The nanobody covered a patch of helix, strand and loop on a VapC45 PIN-like domain-containing protein, where hydrophobic side chains lay beside charged ones and exposed backbone.

Target: MKVMFDNNLSETIARAISVLSEEKDLAERVVHLQEVFPAHMADTAWMDGLGAQGSCWVVITRDQLSKRAGEERKAIRRNGLIAYVLDNQWASQTFWPMASRLVDWWPLIVQHARTARAGVYRVPWKMGTARQLTSC

Starting nanobody: QVQLQESGGGLVQPGGSLRLSCAASGTVVLSDMMGWYRQAPGKERELVASIINSGVTFYAESVEGRFTISRDNVKNTLYLQMNSLKPEDTAMYYCRDILLDSWGQGTQVTVSS

The predicted pose of the binder on its target:
């Protein structure tokens, strides 16, 4: 599987996850949106770009994907994408806590993505004892 | 062995044009996700254009309408046509295979009167 980190996430965190993921054989390739698409591009446009490439793409974002009457969610489904949305509690975190928690979640996200259907899933800030990812 | 090799850079006057080429050496086939990047002295490397498969293209705002990325799968070659060149386009230009994370050595483009 290949992973795309959205613009609202640190390129530095994406690179760190990339190294950890490749070293542990969790993902084939991890890229940040700015490496492939210009920053001004609409979300549905780069999602259609990933669909045209044809790989199994996982998307990591802090965007709740509720803009434009669900146009992003439609683009995710029509392109076969699996999106993980960091819930609103992630937005109040500083860099280091956010990076640490994302590393903690990362193996679980990848494991879930291997059997997940195309769609949108929420990653809660709090991991809880069950450490579960839910469709949203 | 160099996997990607850029060519076609040089010195040109403002308003001029250049065509950059990027060829893979040996048996390496260009992947479905390729890009051109540039780095001016004292600045960070930036995305100029990208191409997905043989026809889905994206451009940095600063070059849109002036530059055209394309590929020839028969020749296994990536191109960047640069028109209406400006002094701010002066940079080292790099080809990258984004899926393989392979870089070329770069070709210098200098735009000056």
């Amino acid at each position: 599987m290949k992973v795309m980190f959205d613009n609202n996430l640190s390129e530095t965190i994406a690179r760190a996850i990339s190294v950890l993921s490749e070293e542990k054989d969790l993902a084939e390739r991890v890229v940040h949106l700015q490496e492939v698409f210009p920053a001004h591009m609409a979300d549905t446009a780069w999602m259609d770009g990933l669909g045209a490439q044809g790989s199994c793409w996982v998307v990591i974002t802090r965007d709740q994907l509720s803009k434009r009457a669900g146009e992003e969610r439609k683009a995710i489904r029509r392109n076969g994408l699996i999106a993980y949305v960091l819930d609103n509690q992630w937005a109040s975190q500083t860099f280091w806590p956010m990076a640490s928690r994302l590393v903690d979640w990362w193996p679980l996200i990848v494991q879930h993505a291997r059997t997940a259907r195309a769609g949108v899933y929420r990653v809660p800030w709090k991991m809880g004892t069950a450490r579960q990812l839910t469709s949203c | 062995q160099v996997q990607l090799q850029e060519s076609g850079g040089g010195l040109v006057q403002p308003g001029g044009s250049l065509r950059l080429s990027c060829a893979a050496s040996g048996t390496v086939v260009l992947s479905d996700m390729m890009g051109w990047y540039r780095q001016a002295p004292g600045k960070e490397r930036e995305l100029v254009a990208s191409i997905i498969n043989s026809g889905v293209t994206f451009y940095a705002e600063s070059v849109e309408g002036r530059f055209t990325i394309s590929r020839d799968n028969v020749k296994n070659t990536l191109y960047l046509q640069m028109n209406s060149l400006k002094p701010e386009d002066t940079a080292m230009y790099y080809c990258r295979d984004i899926l393989l994370d392979s870089w070329g050595q770069g070709t210098q483009v200098t735009v000056s009167s």

The target's V36, F37, P38 and W57 offered nonpolar surface, with K2, R29 and E35 supplying charge. Numbering runs sequentially along each chain, and substitutions always belong to the binder. Each trial was compared with the incumbent, the best design so far. All structures and outcomes were computed, not measured.

The first trial combined M33I in CDR1 with F58L in CDR2. M33 had rested against the target's V36, Q53 and W57, and F58 against its F37, P38 and M41. The pair was predicted to be strongly affinity-reducing, and no reliable binding mode emerged. Shorter side chains may have left these surfaces poorly covered, though neither substitution was isolated.

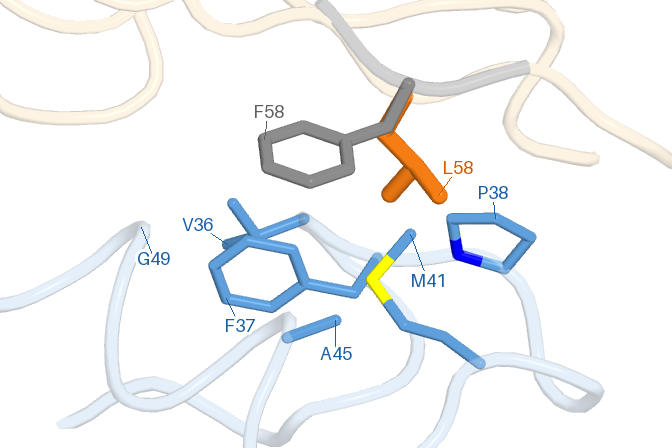
F58L overlaid on the earlier pose near the target's F37, P38 and M41, with the old side chain gray, the new one orange and target residues blue. Dashes in these pictures mark polar contacts in a single prediction; some don't hold up in repeat predictions, and the text doesn't count them.

I98Y altered a CDR3 residue that touched the target's V36 and hydrogen-bonded through its backbone to R29. The variant was modelled as a weaker binder. Tyrosine kept both interactions and reached the target's E35, but the binder's M33 lost the target's Q53, and its L47 lost V36. The ring probably disturbed neighboring packing.

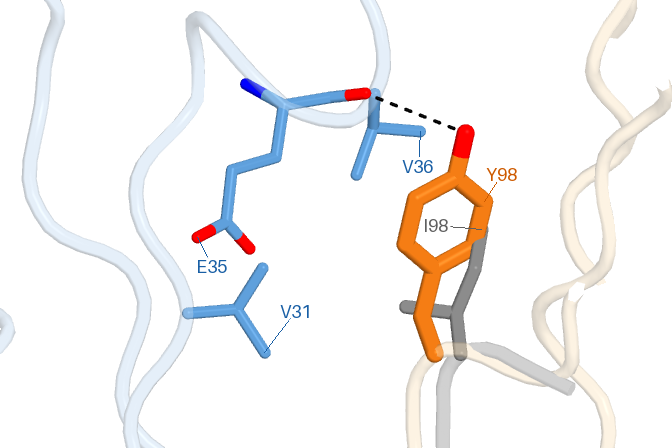
I98Y beside the target's V31, E35 and V36.

S54D changed a CDR2 serine with no lasting target contact. Relative to the incumbent, it was predicted to bind better, and it was carried forward. Aspartate also stayed clear of the target, while the binder's I52 lost the target's G49 and I98 lost its hydrogen bond. The contacts did not explain the gain.

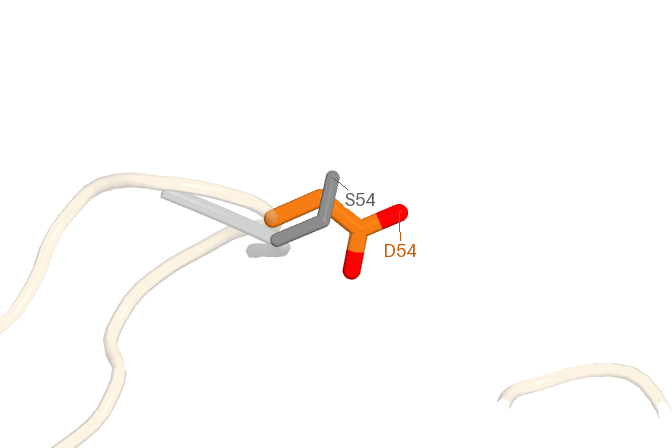
S54D, with no target residue near enough to draw.

Y59T replaced a CDR2 tyrosine that grazed the target's P38. Introducing it left predicted affinity about the same, and the incumbent stayed. Threonine grazed P38 too, and the lost I52 and I98 contacts returned. The ring apparently contributed little.

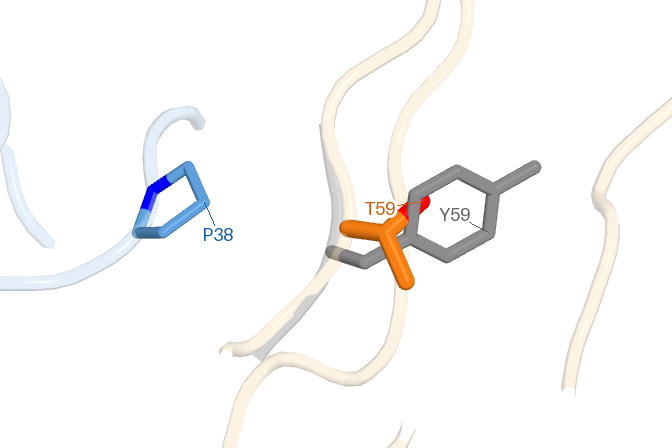
Y59T near the target's P38.

S50V, I98W and L99V came together. S50 in CDR2 had hydrogen-bonded to the backbone of the target's V36, and I98 had packed against that valine. L99 in CDR3 had lain against the target's K2 and W57, its backbone bonding to R29. After these substitutions, computed affinity was much lower, with no dependable pose. Losing a hydroxyl, adding a bulky indole or shortening the leucine could each have hurt.

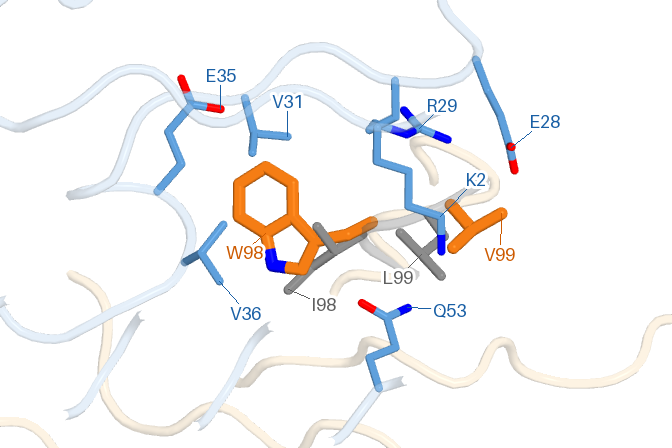
I98W and L99V among the target's K2, R29, E35 and V36.

The next trial made D32S, V56L and L99Y. D32 in CDR1 had brushed the target's Q53, V56 in CDR2 had brushed A52, and L99 had sat against K2 and W57. The set was predicted to be sharply affinity-reducing, and its placement was uncertain. L99Y was the likeliest cause, since it replaced the most engaged residue.

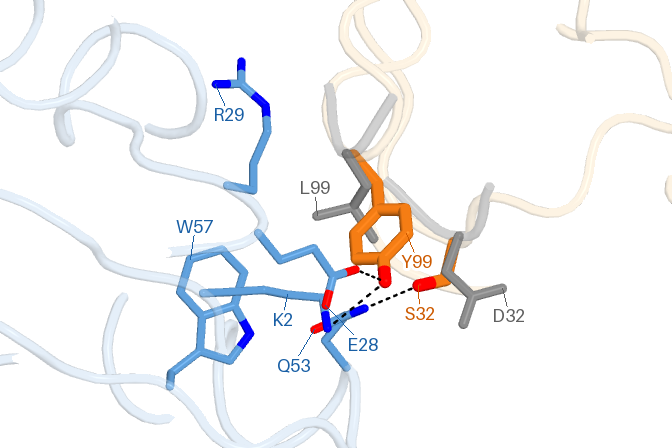
L99Y and D32S near the target's K2, Q53 and W57.

V28T, G55D and D101N followed. The binder's V28 and G55 had no persistent target contacts, while D101 in CDR3 formed a salt bridge with the target's R29. The variant was a stronger binder in the prediction and became the incumbent. Asparagine still lay against R29, now hydrogen-bonding to it, and the I52 and I98 contacts returned. T28 and D55 stayed off the target. The salt bridge seemed dispensable, but no single substitution could take the credit.

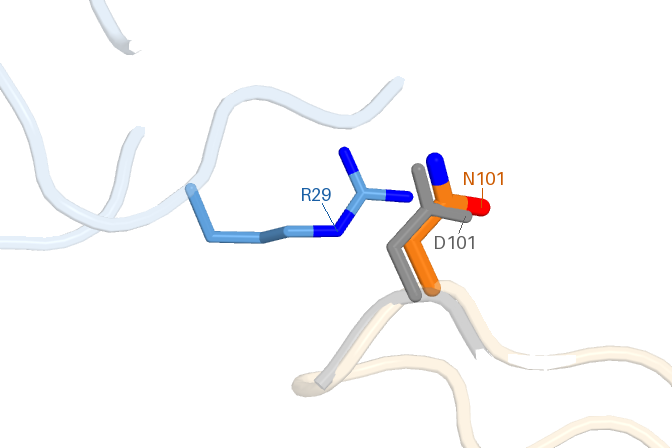
D101N beside the target's R29.

Y59S, L99Y and N101K replaced residues that respectively skimmed the target's P38 and H40, leaned on K2 and W57, and bonded to R29. This design was expected to bind far worse than the incumbent. S59 still skimmed P38, and Y99 added R29 to its partners, but K101 left R29 for the target's E35 and V30 backbone. Although the binder's D32 gained a salt bridge with the target's K2, its M33, I52 and N53 all lost contacts. New charge pairs apparently could not offset that disruption.

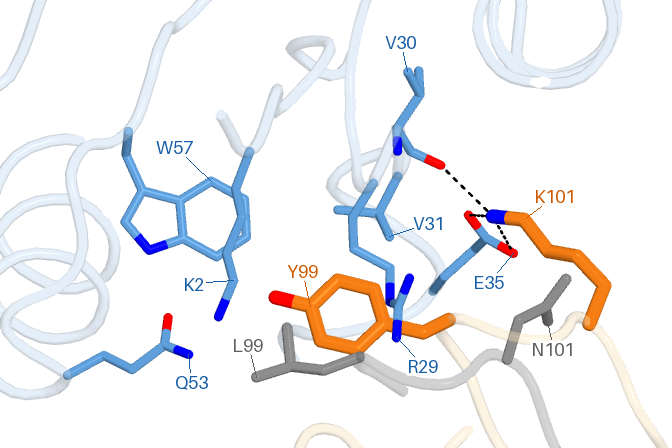
L99Y and N101K among the target's K2, R29, V30, E35 and W57.

M33L, V56Y and R96Y were tried next. M33 had covered the target's V36, Q53 and W57, and V56 had just reached A52. R96 in CDR3 had paired with the target's E35 while lying near the like-charged R29. Introducing all three roughly preserved modelled affinity, so the incumbent remained. L33 lost Q53, Y56 spread over the target's D48, G49 and A52, and Y96 exchanged the salt bridge for a hydrogen bond to R29. Gains and losses may have cancelled.

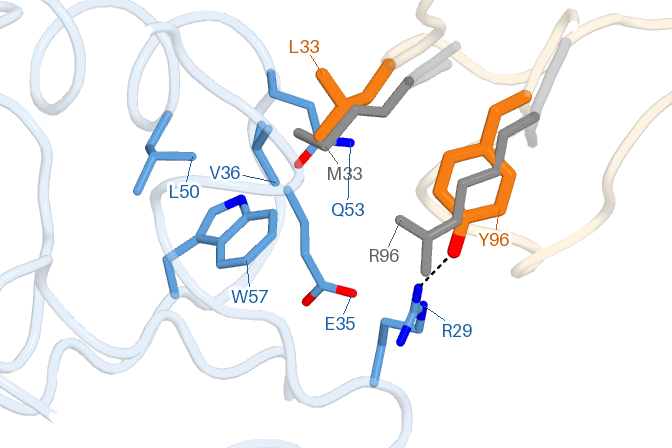
M33L and R96Y near the target's R29, E35, V36 and W57.

S50M alone replaced the serine bonded to the backbone of the target's V36. Afterward, predicted affinity was far lower, and no trustworthy complex formed. Methionine lacks the hydroxyl and needs more room, so the site probably favored a small hydrogen-bond donor.

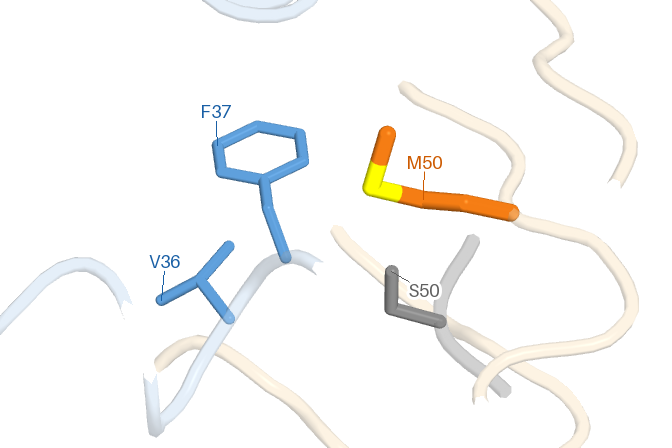
S50M beside the target's V36 and F37.

V56I and L100R changed a residue at the fringe of the target's A52 and a CDR3 leucine without stable target contact. The pair was computed to be essentially affinity-neutral and was not kept. I56 stayed marginal and R100 found no partner, which likely explained the tolerance.

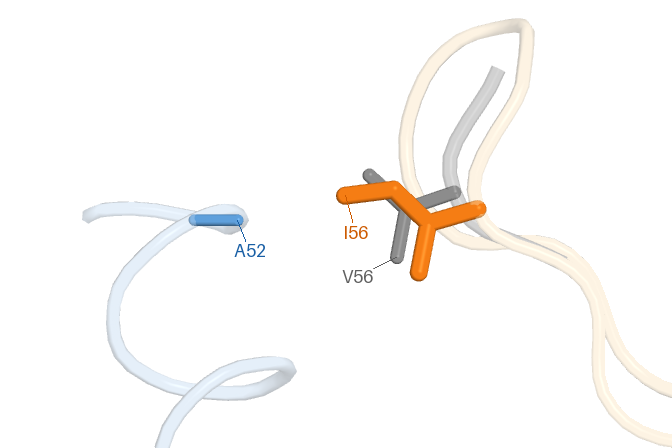
V56I near the target's A52.

I52H, R96D and L99K were then combined. I52 in CDR2 had nestled against the target's F37, G49 and Q53, R96 had paired with E35, and L99 had met K2 and W57. The variant was predicted to be a much weaker binder, without a settled pose. Histidine brought polarity to a nonpolar contact, while the other two risked placing like charges beside the target's E35 and K2. Any of these might have been responsible.

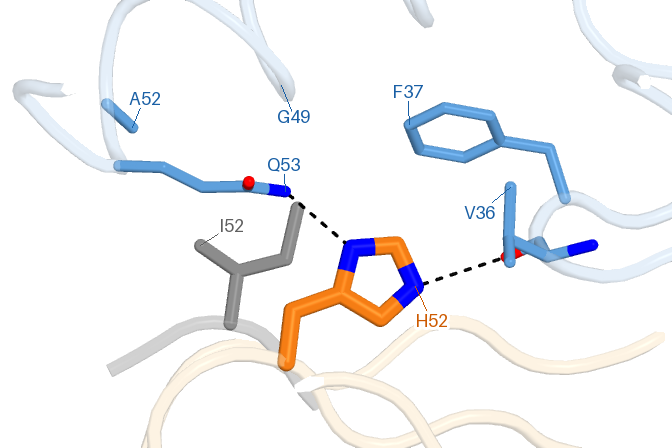
I52H among the target's F37, G49 and Q53.

Y59L and I98Q replaced the tyrosine bordering the target's P38 and H40 and the isoleucine touching V36 and bonded to R29. Relative to the incumbent, the design was expected to bind worse. L59 remained peripheral and Q98 kept its contacts, but the binder's N101 lost its hydrogen bond to the target's R29. Since position 59 had tolerated threonine, a polar glutamine against V36 seemed the likelier cause.

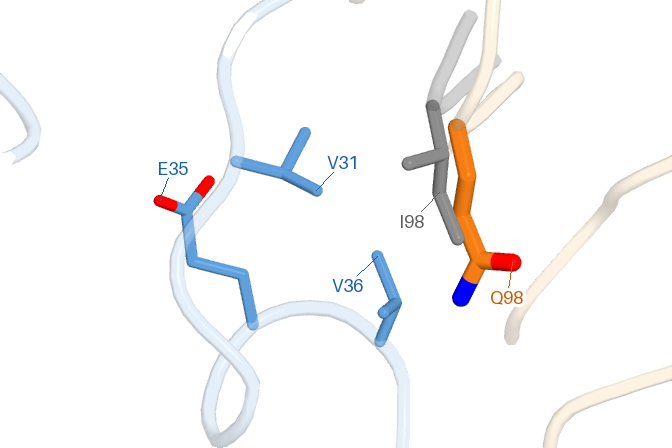
I98Q beside the target's V31, E35 and V36.

F58Y added a hydroxyl to the ring lying on the target's F37, P38 and M41. Introducing it kept computed affinity about level, and the incumbent stood. Tyrosine made the same contacts, suggesting that the shared ring did the work.

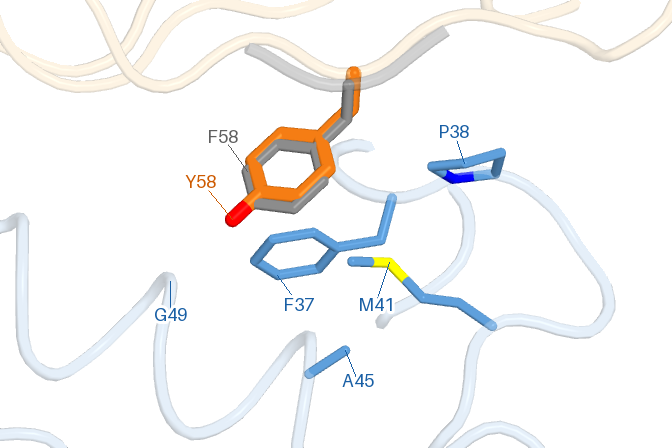
F58Y against the target's F37, P38 and M41.

R96K and I98Y changed the binder's partners for the target's E35 and V36. After both, modelled affinity was much lower. Lysine lost the salt bridge yet remained near the target's R29, probably retaining repulsion without compensation. Y98 again reached E35 and, despite new contacts elsewhere, the binder's M33 and L47 again lost packing.

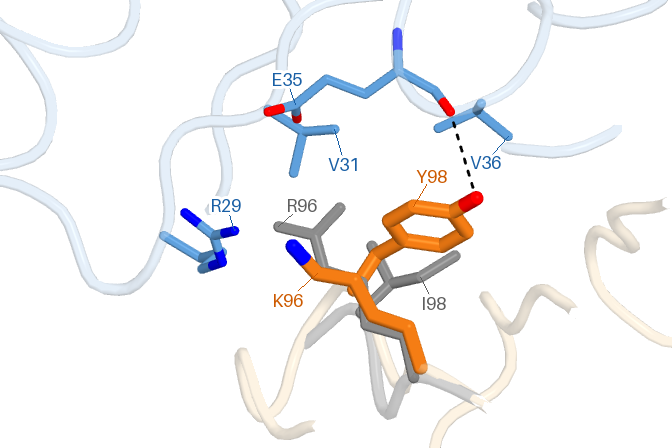
R96K and I98Y near the target's R29, E35 and V36.

R96P, L99F and N101F altered the CDR3 residues facing, respectively, the target's E35, its K2 and W57, and its R29. The combination was predicted to be severely affinity-reducing and yielded no credible pose. Proline could have distorted the loop, and neither phenylalanine could hydrogen-bond through its side chain, but their effects were inseparable.

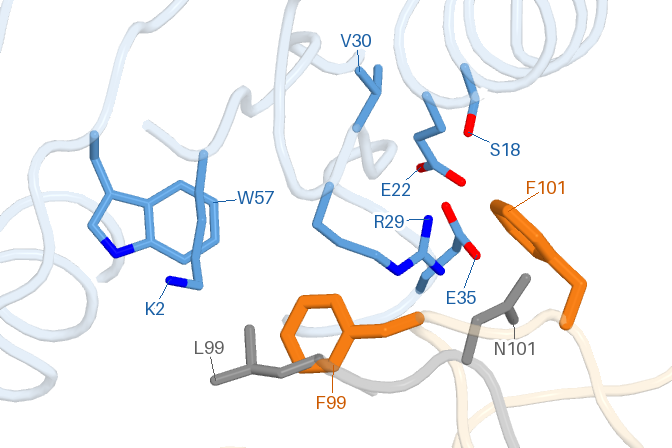
L99F and N101F overlaid on the earlier pose near the target's K2, R29 and W57.

V29L and V56N replaced a CDR1 valine with no sustained target contact and the valine brushing the target's A52. The variant was modelled as a stronger binder and became the incumbent. L29 stayed off the target and N56 only brushed A52, so direct contacts offered no explanation.

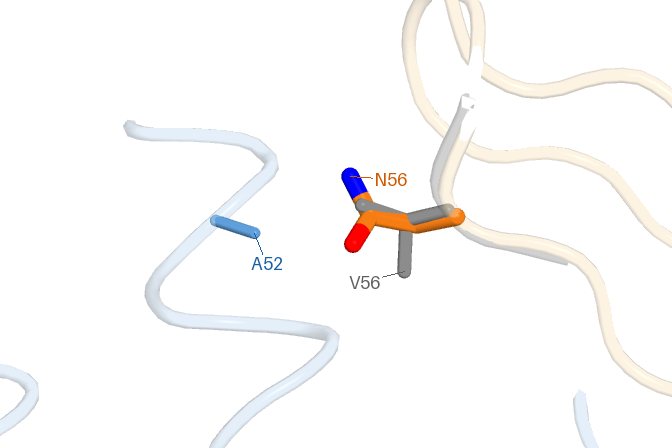
V56N near the target's A52.

That design was the best overall, carrying V28T, V29L, S54D, G55D, V56N and D101N. It had a confidently modelled interface and was predicted to bind far better than the start.

Final nanobody: QVQLQESGGGLVQPGGSLRLSCAASGTTLLSDMMGWYRQAPGKERELVASIINDDNTFYAESVEGRFTISRDNVKNTLYLQMNSLKPEDTAMYYCRDILLNSWGQGTQVTVSS

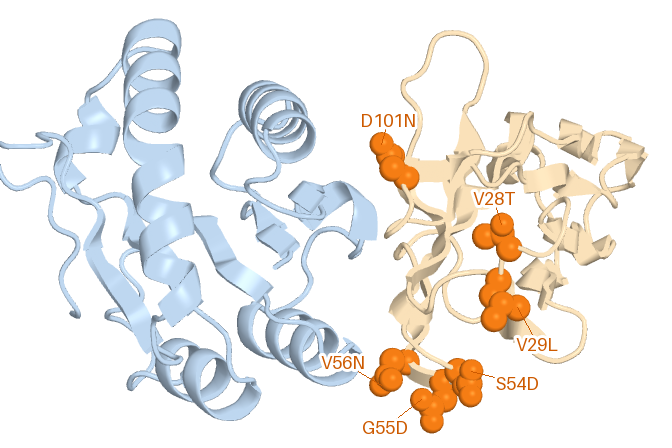
The final complex, with the target pale blue, the binder pale orange and the changed side chains as orange spheres.

Against this target, the predictions favored preserving a nonpolar core: the binder's M33, L47, I52 and I98 around the target's V36 and F37, a phenylalanine or tyrosine at 58 over P38 and M41, and leucine at 99 against K2 and W57. Every design replacing L99 fared far worse, though always with other substitutions.

They also favored a small hydroxyl at binder position 50, with Y37 and N53 likewise bonding to target backbone. Arginine at 96 suited the target's E35, although tyrosine was tolerated in one combination, and asparagine at 101 suited R29. The predictions disfavored bulk at 50 and 98 and probably polarity at 98, lysine at 96 or 101, and new contacts made at the expense of existing packing. The predicted gains came in designs that left the core residues alone and changed the periphery, often with polar or acidic side chains in CDR2.